Biochemist: How does an antibody grip a surface crowded with lysines and arginines, yet broken by acidic and hydrophobic patches? That is the problem at this site on YoeB, a putative bacterial mRNA interferase.

The target is: MEIVLLEQARRDRDYWKRTGNKQIMRRISALLADIVEHPFTGIGKPEPLKGPLQGKWSRRIDKEHRLVYSVANGMIYVYVFSLRFHYAR

The starting Fv is: VH: EVQLVQSGAEVKKPGESLKISCKGSGYEFNDFWIGWVRQMPGKGLEWMGYIDLLFDYTRYSEKFKVQVTISADKSISTAYLQWSSLKASDTAMYYCAREAFYTTHDKEYHVWGQGTLVTVSS VL: DIVMTQTPLSLSVTPGQPASISCRSSQSVEDFFAVNMVHWYLQKPGQSPQLLIYEASNQASGVPDRFSGSGSGTDFTLKISRVEAEDVGVYYCMQPLLIRLTFGQGTKVEIK

Co-folded model of the target and the binder:
Amino acid sequence: MEIVLLEQARRDRDYWKRTGNKQIMRRISALLADIVEHPFTGIGKPEPLKGPLQGKWSRRIDKEHRLVYSVANGMIYVYVFSLRFHYAR
Amino acid sequence: EVQLVQSGAEVKKPGESLKISCKGSGYEFNDFWIGWVRQMPGKGLEWMGYIDLLFDYTRYSEKFKVQVTISADKSISTAYLQWSSLKASDTAMYYCAREAFYTTHDKEYHVWGQGTLVTVSS
Amino acid sequence: DIVMTQTPLSLSVTPGQPASISCRSSQSVEDFFAVNMVHWYLQKPGQSPQLLIYEASNQASGVPDRFSGSGSGTDFTLKISRVEAEDVGVYYCMQPLLIRLTFGQGTKVEIK
């Protein structure tokens, strides 16, 4: 499987790299590796999302941050790596 | 100031159980991984597995997956490595370690425990 | 699992001479943030391993300037510009990436 970062996920990646928060950066890397091997099970409490985000999944990066993704056509589309309230824009 | 202090050396017979400990101090114990490393006499370092104390999950290398249990007690900042039935081939030095990384506020605080020698013989 | 292969496995050095140790990974050890996740440790006789170099090229605190690291992707090198008697021991590369940590086999460095 191959990972595709959508626009907001690219901004979130650049944000975390700029802050230098090693713990969050390492957790994001670990979650992505786990998603590639088994997209719907594993670490970070994988959950299917509902409502406007139906068809997407989340994993917890920590107590405050989530990784939101979907799986289609052998690809993993990543939407956000952000604080919970970043979803509201 | 950051320390990992391991329990003392053990001499055991095959078939006995054992639980060795690794107590952390000087940092936020529950925010980091604790990993376990085996070193057989005269051999290199082998990664056994780790416990992530923030998310309460464990991961084992495939070699050790069914041979040992990794656990922790967060209330006393202690991680454990446990065998239900020791074999002579388990004779080794066992280290606990926290992953090395740097933050903008600290240069470096990676630390290894002093090691626990486990000897399993008839 | 990512295999870390060290060469040489044994090295005998005259004091004051340089030493170089290679570590090759079976696949890229760049993390998602383009950081090369390779660490170098020295285990002196009878001691726990100590960190020398982190993230391929950064010296750990208190490590003498004679130790340096370089490389990217799959090929990494630890260099000691002038070996001293206290540098004797076994050197390991290690990758902590992908939550499946692995060590190289070790390189034993001895004084001639």
């Amino acid at each position: 499987m191959e990972i595709v970062l959508l626009e907001q996920a690219r901004r979130d990646r650049d944000y975390w790299k700029r802050t230098g928060n090693k713990q969050i950066m390492r957790r994001i890397s670990a979650l992505l590796a786990d998603i590639v091997e088994h997209p719907f099970t594993g670490i970070g409490k994988p959950e299917p999302l509902k409502g406007p985000l139906q068809g997407k999944w989340s994993r917890r990066i920590d107590k405050e941050h989530r990784l939101v993704y979907s799986v289609a056509n052998g690809m993993i589309y990543v939407y956000v790596f952000s604080l919970r309230f970043h979803y509201a824009r | 100031e950051v320390q990992l202090v391991q329990s003392g050396a053990e001499v055991k017979k095959p078939g006995e159980s054992l639980k060795i400990s690794c107590k952390g101090s000087g940092y936020e114990f529950n925010d980091f991984w604790i990993g376990w490393v085996r070193q057989m006499p005269g051999k290199g370092l082998e990664w056994m597995g780790y416990i992530d104390l923030l998310f309460d999950y464990t991961r084992y290398s495939e070699k050790f997956k069914v041979q040992v249990t990794i656990s922790a007690d967060k209330s006393i900042s202690t991680a454990y490595l446990q065998w239900s039935s020791l074999k002579a081939s388990d004779t080794a030095m066992y280290y606990c370690a926290r992953e090395a990384f740097y933050t903008t506020h600290d240069k470096e605080y990676h630390v290894w425990g002093q090691g626990t020698l486990v000897t399993v013989s008839s | 699992d990512i295999v870390m292969t060290q060469t040489p496995l044994s090295l005998s050095v005259t004091p004051g001479q340089p030493a170089s140790i290679s570590c090759r990974s079976s696949q890229s050890v760049e993390d998602f943030f383009a950081v090369n996740m390779v660490h170098w440790y020295l285990q002196k006789p009878g001691q726990s391993p100590q960190l020398l170099i982190y993230e391929a090229s950064n010296q750990a605190s208190g490590v003498p300037d004679r130790f340096s690291g370089s490389g990217s992707g799959t090929d990494f090198t630890l260099k000691i510009s002038r070996v001293e008697a206290e540098d004797v021991g076994v050197y390991y590369c290690m990758q902590p990436l992908l939550i499946r940590l692995t060590f190289g086999q070790g390189t034993k460095v001895e004084i001639k």

Structural biologist: It has to pair charges while covering exposed hydrocarbon. All structures and binding outcomes here are computed, not measured. Numbering runs sequentially along each chain, and antibody residues are always marked heavy or light. Each trial modifies the reference, the best design so far.

Biochemist: Any predicted binding benefit from heavy phenylalanine 55 to isoleucine, arginine 59 to asparagine and tyrosine 102 to phenylalanine?

Structural biologist: None; they are a predicted liability. Heavy Phe55 originally rests against target Arg27, Arg60 and Ile61, while heavy Arg59 pairs with target Asp34. The variant cannot be placed reliably, but losing the ring and the charge could both matter.

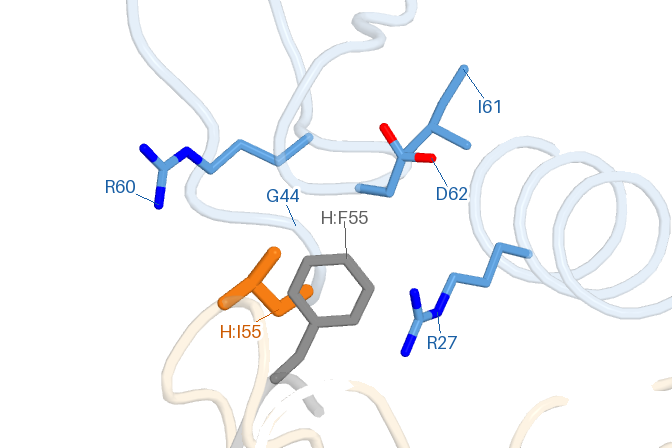
Heavy phenylalanine 55 to isoleucine near target Arg27, Arg60 and Ile61, with the old side chain gray, the new orange and target residues blue. Here and below, any dashes link polar atoms that lie close in one sampled model; a bond that most other predictions lack is treated as absent in the text.

Biochemist: Is the target predicted to be bound less tightly after heavy phenylalanine 55 to isoleucine, tyrosine 57 to phenylalanine and glutamate 99 to lysine?

Structural biologist: Yes, less tightly in the prediction. Heavy Phe55 again loses its ring, heavy Tyr57 loses its hydroxyl beside target Ile43, and positive charge is added against a basic site. With no dependable new structure, I cannot separate these effects.

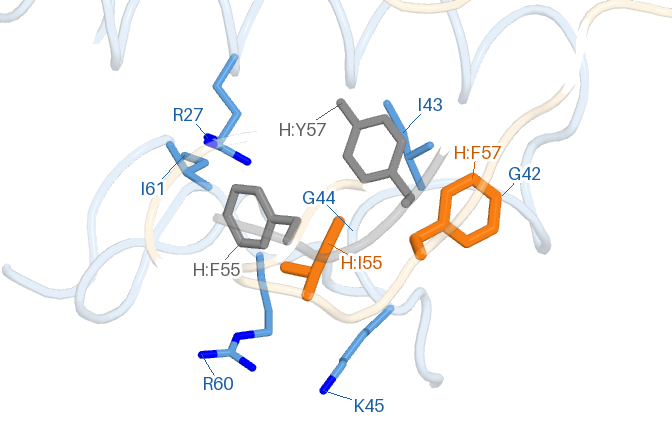
Heavy phenylalanine 55 to isoleucine and tyrosine 57 to phenylalanine, with target Arg27, Ile43 and Arg60.

Biochemist: Does heavy phenylalanine 32 to tyrosine, with light aspartate 31 to glutamine and glutamate 55 to aspartate, raise, lower or preserve modelled binding?

Structural biologist: It lowers predicted binding. Light Glu55 forms salt bridges with target Lys22 and Arg26, whereas the other two positions only graze the target. The shorter aspartate may fail to reach, although the new geometry is uncertain.

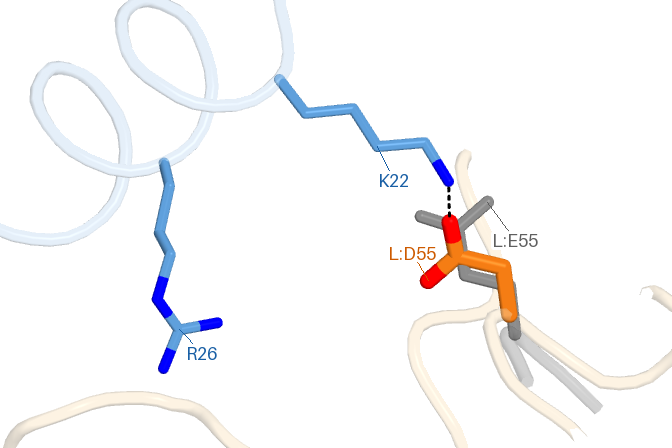
Light glutamate 55 to aspartate, with target Lys22 and Arg26.

Biochemist: Is computed binding gained or reduced with heavy aspartate 52 to arginine and light methionine 37 to glutamate?

Structural biologist: Reduced, as modelled. Heavy Asp52 pairs with target Arg27, and light Met37 lies against target Arg26. No trustworthy arrangement emerges afterward, but the charge reversal plausibly turns attraction to Arg27 into repulsion.

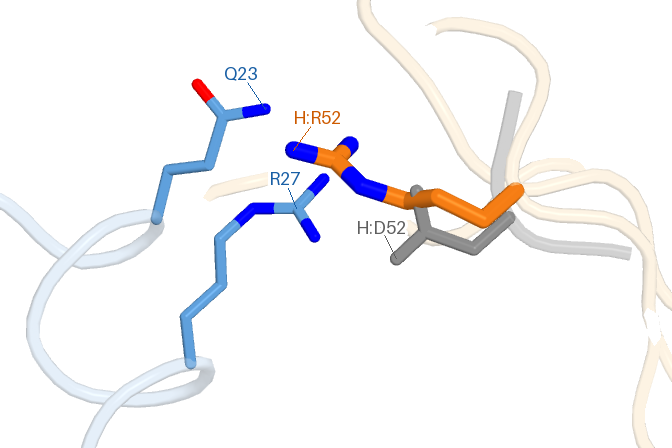
Heavy aspartate 52 to arginine, overlaid on the reference pose, with target Gln23 and Arg27.

Biochemist: Is modelled binding diminished in the variant with heavy phenylalanine 55 to glutamate and tyrosine 102 to proline?

Structural biologist: No, it is predicted to be enhanced, and both replacements enter the reference. Heavy Glu55 trades aromatic packing for a salt bridge with target Arg27 and contact with Gly44 and Lys45. Heavy Pro102, like the tyrosine, only brushes target Lys22. An acid seems suited to this basic neighborhood, though the proline may also contribute.

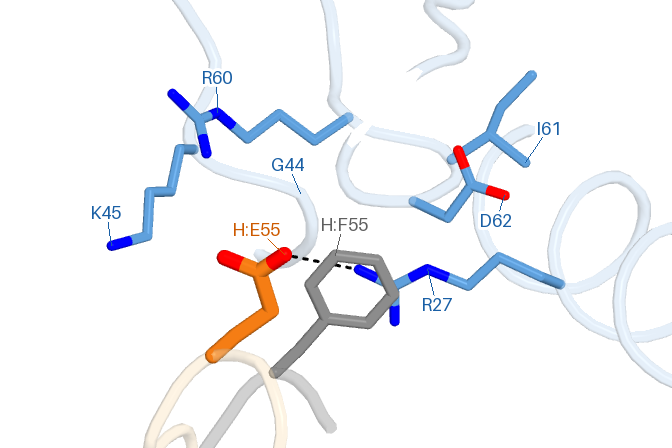
Heavy phenylalanine 55 to glutamate, with target Arg27, Gly44 and Lys45.

Biochemist: Any expected benefit from heavy lysine 107 to proline and light isoleucine 99 to tyrosine?

Structural biologist: None; the computed penalty is large. Light Ile99 sits against target Ala30, where tyrosine may be too bulky. Heavy Lys107 has no stable target contact, but proline could distort its loop. The variant's placement is too uncertain to decide.

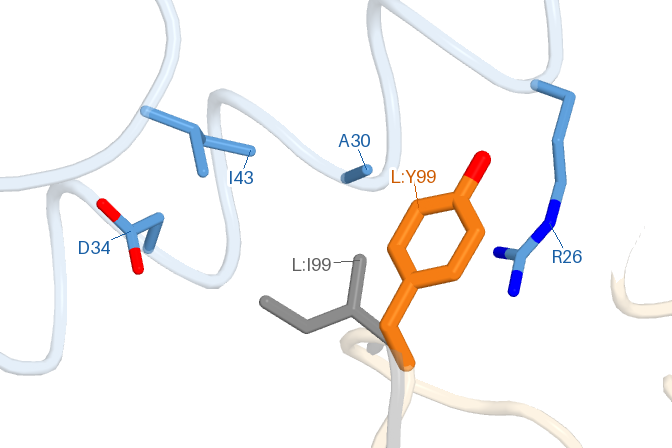
Light isoleucine 99 to tyrosine, overlaid on the reference pose, with target Ala30, Asp34 and Ile43.

Biochemist: Is the target expected to be held less tightly after heavy tyrosine 57 to phenylalanine and proline 102 to arginine, plus light leucine 97 to alanine?

Structural biologist: No, about equally tightly by prediction, so the reference stays. Heavy Phe57 keeps target Ile43 but loses Gly42, heavy Arg102 makes a backbone-to-backbone hydrogen bond with target Lys22, and light position 97 still has no steady contact. Neighboring contacts come and go, so gains and losses may cancel.

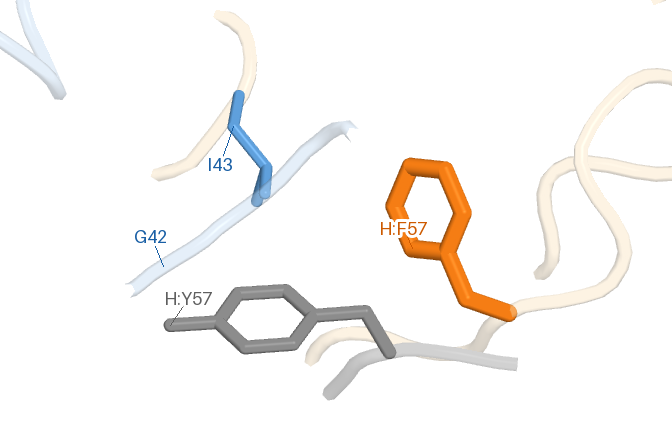
Heavy tyrosine 57 to phenylalanine, with target Gly42 and Ile43.

Biochemist: Do light aspartate 31 to asparagine and isoleucine 99 to arginine raise, lower or preserve computed binding?

Structural biologist: They lower predicted binding sharply. Light Asp31 only skims target Ser29, while light Ile99 covers target Ala30. A long, charged arginine probably suits that small nonpolar spot poorly, though there is no reliable structure to show it.

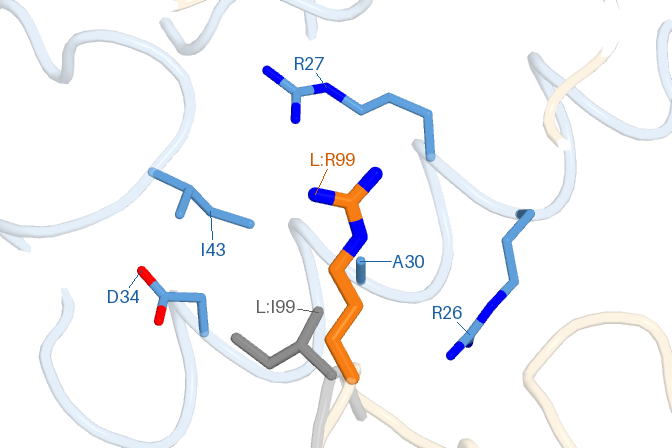
Light isoleucine 99 to arginine, overlaid on the reference pose, with target Arg26, Arg27 and Ala30.

Biochemist: Is predicted binding gained or reduced with heavy glutamate 55 to tyrosine, plus light phenylalanine 33 to alanine and leucine 97 to glutamine?

Structural biologist: Reduced, in the model. Heavy Tyr55 hydrogen-bonds to the target Arg60 backbone and touches Arg27, but forfeits the salt bridge. Light Ala33 keeps target Arg13 and a backbone hydrogen bond to Lys17, yet loses packing against Lys17, Met25 and Ile28. New contacts, including light Gln97 against target Ala33, apparently cannot compensate.

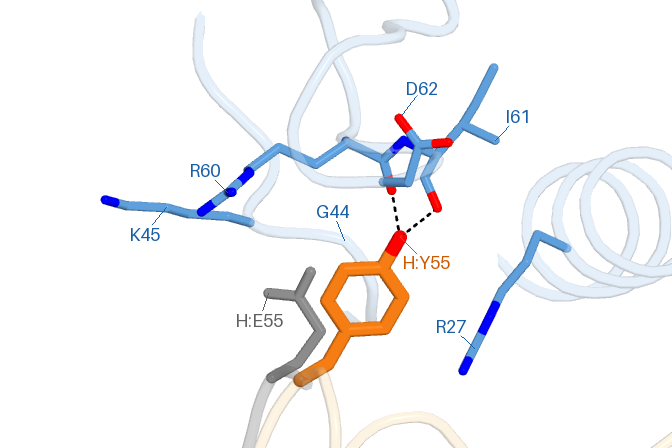
Heavy glutamate 55 to tyrosine, with target Arg27, Gly44 and Arg60.

Biochemist: Is modelled binding diminished with heavy glutamate 99 to tyrosine and proline 102 to tryptophan?

Structural biologist: Yes, the predicted drop is large. In the current reference, heavy Glu99 forms a salt bridge with target Arg26. Removing that charge and fitting two large rings into one loop could both be costly; the resulting contacts are unresolved.

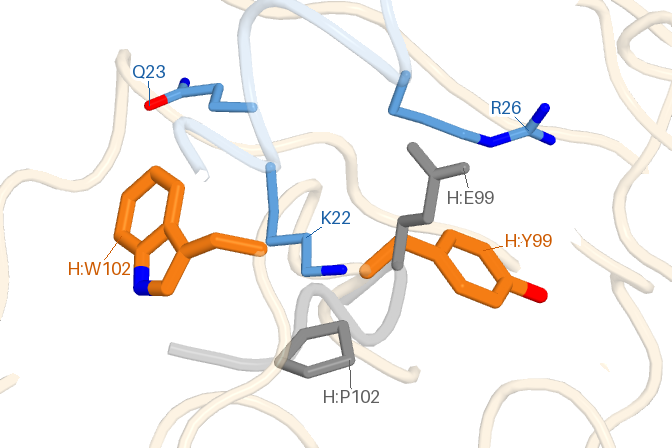
Heavy glutamate 99 to tyrosine and proline 102 to tryptophan, overlaid on the reference pose, with target Lys22, Gln23 and Arg26.

Biochemist: Any computed benefit from heavy phenylalanine 101 to valine, with light aspartate 31 to asparagine and leucine 97 to alanine?

Structural biologist: None; they are a major predicted liability. Heavy Phe101 lies against target Gln23 and Arg26, a span valine may not cover. However, this variant has no convincing placement, and light Asn31 also appears in an earlier steep loss, so the blame may be shared.

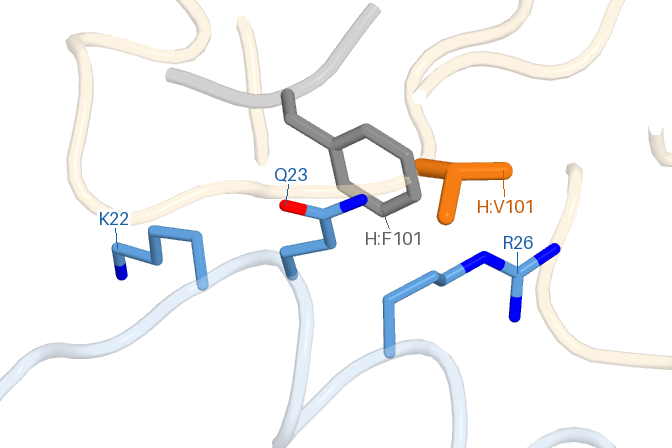
Heavy phenylalanine 101 to valine, overlaid on the reference pose, with target Lys22, Gln23 and Arg26.

Biochemist: Is the target predicted to be bound less tightly after heavy tyrosine 57 to methionine and light phenylalanine 32 to asparagine?

Structural biologist: Yes, far less tightly, as computed. Light Phe32 nestles among target Leu5, Arg13, Leu32 and Phe81, a largely hydrophobic patch that small, polar asparagine should cover poorly. Heavy Tyr57 also gives up its ring beside target Gly42 and Ile43. Where the new side chains settle is unclear.

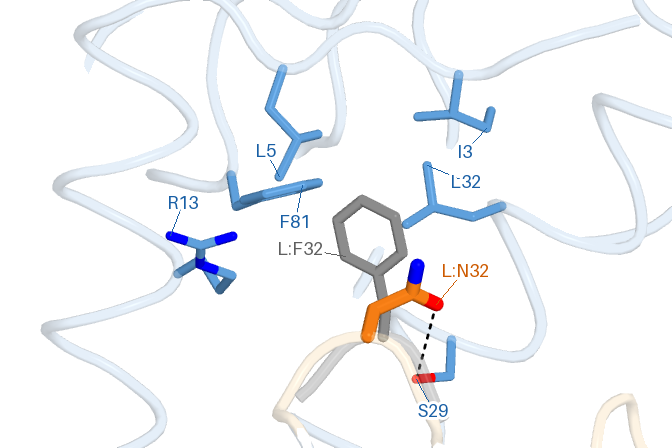
Light phenylalanine 32 to asparagine, with target Leu5, Arg13, Leu32 and Phe81.

Biochemist: Do heavy leucine 54 to alanine and light phenylalanine 33 to asparagine raise, lower or preserve predicted binding?

Structural biologist: They greatly lower modelled binding. Heavy Leu54 scarcely reaches target Ile61 and Asp62, whereas light Phe33 packs against target Arg13, Lys17, Met25 and Ile28. The new interface is uncertain, but both trials removing this ring lose ground, suggesting that its packing matters.

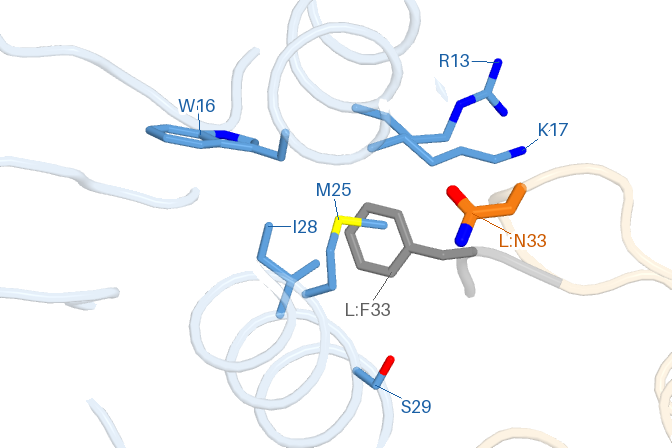
Light phenylalanine 33 to asparagine, with target Arg13, Lys17, Met25 and Ile28.

Biochemist: Is computed binding gained or reduced with heavy glutamate 55 to lysine and arginine 59 to leucine?

Structural biologist: Reduced, by prediction. Heavy Lys55 loses the salt bridge to target Arg27 and only grazes that region. Heavy Arg59 pairs with target Asp34 and Glu37 in the reference, while leucine makes no lasting contact. Charge matching appears to suffer at both patches.

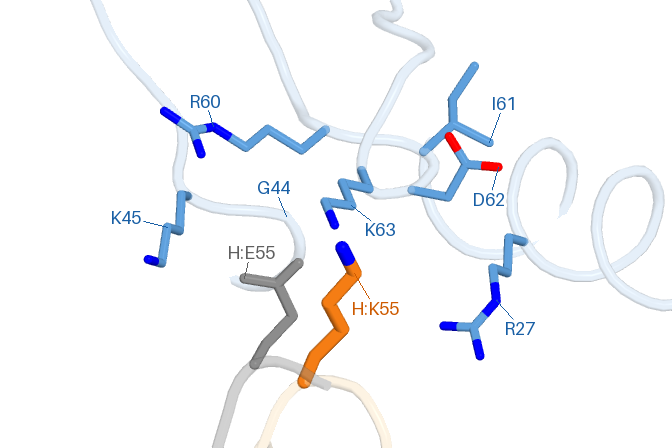
Heavy glutamate 55 to lysine, with target Arg27, Lys45 and Arg60.

Biochemist: Is modelled binding diminished with heavy tyrosine 50 to isoleucine and glutamate 99 to lysine?

Structural biologist: Yes, severely in the prediction. Heavy Tyr50 only brushes target Ile43, while heavy Glu99 pairs with target Arg26, which lysine would likely repel. The variant's geometry is unreliable, but every trial removing this acid so far fares worse.

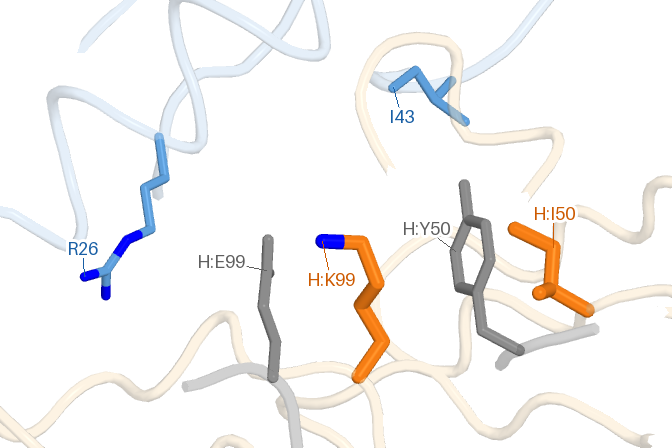
Heavy glutamate 99 to lysine and tyrosine 50 to isoleucine, with target Arg26 and Ile43.

Biochemist: Any expected benefit from heavy aspartate 31 to serine, tyrosine 50 to tryptophan and glutamate 55 to serine?

Structural biologist: Yes, a large predicted benefit, and this becomes the reference. Heavy Ser31 keeps a backbone hydrogen bond to target Gln23 and adds one to Arg27. The broader heavy Trp50 packs against target Ile43. Heavy Ser55 exchanges its salt bridge for a hydrogen bond to the target Gly44 backbone. Elsewhere, heavy Phe32 meets target Gln23, and heavy Arg59 hydrogen-bonds to target His38. A closer fit may outweigh the lost charge pair, but no single replacement can take the credit.

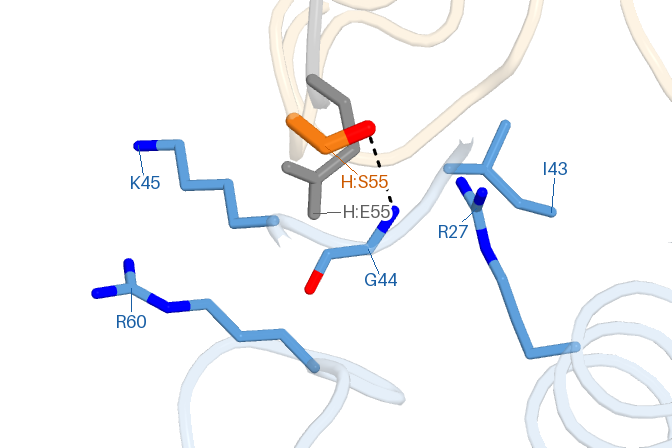
Heavy glutamate 55 to serine, with target Arg27, Ile43 and Gly44.

Biochemist: Which design is best overall?

Structural biologist: That one, carrying heavy Ser31, Trp50, Ser55 and Pro102 with an unchanged light chain. Its predicted binding is far better than the start's, with moderate confidence in the interface.

Its sequence is: VH: EVQLVQSGAEVKKPGESLKISCKGSGYEFNSFWIGWVRQMPGKGLEWMGWIDLLSDYTRYSEKFKVQVTISADKSISTAYLQWSSLKASDTAMYYCAREAFPTTHDKEYHVWGQGTLVTVSS VL: DIVMTQTPLSLSVTPGQPASISCRSSQSVEDFFAVNMVHWYLQKPGQSPQLLIYEASNQASGVPDRFSGSGSGTDFTLKISRVEAEDVGVYYCMQPLLIRLTFGQGTKVEIK

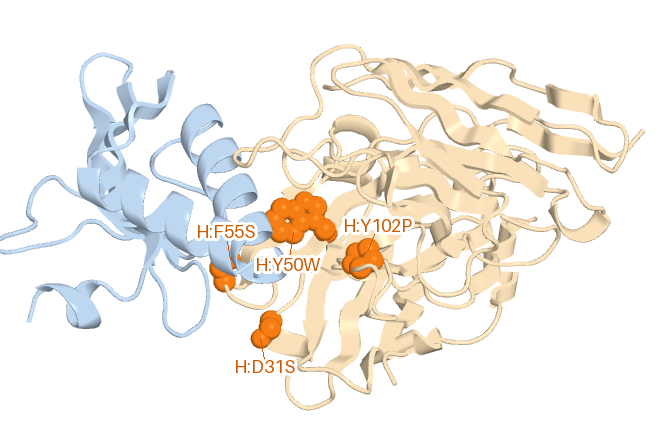
The whole final complex, with the target pale blue, the binder pale orange and side chains differing from the start as orange spheres.

Biochemist: So what does this target want from a binder?

Structural biologist: The predictions favor aromatic rings at light 32 and 33 over the hydrophobic surface around target Ile28 and Leu32, at heavy 101 against target Arg26, and at heavy 50 and 57 against target Ile43. They favor acids at heavy 52 for target Arg27 and light 55 for target Lys22 and Arg26, along with retaining heavy Glu99. Heavy Arg59 and light Arg100 answer the target's acidic patch at Asp34 and Glu37. Serine at heavy 31 and 55 accompanies the best fit, offering small size and hydrogen bonding.

They disfavor stripping the light-chain rings, putting tyrosine or arginine in place of light Ile99, and introducing positive charge at heavy 52, 55 or 99. Since every trial combines replacements, each preference remains an inference.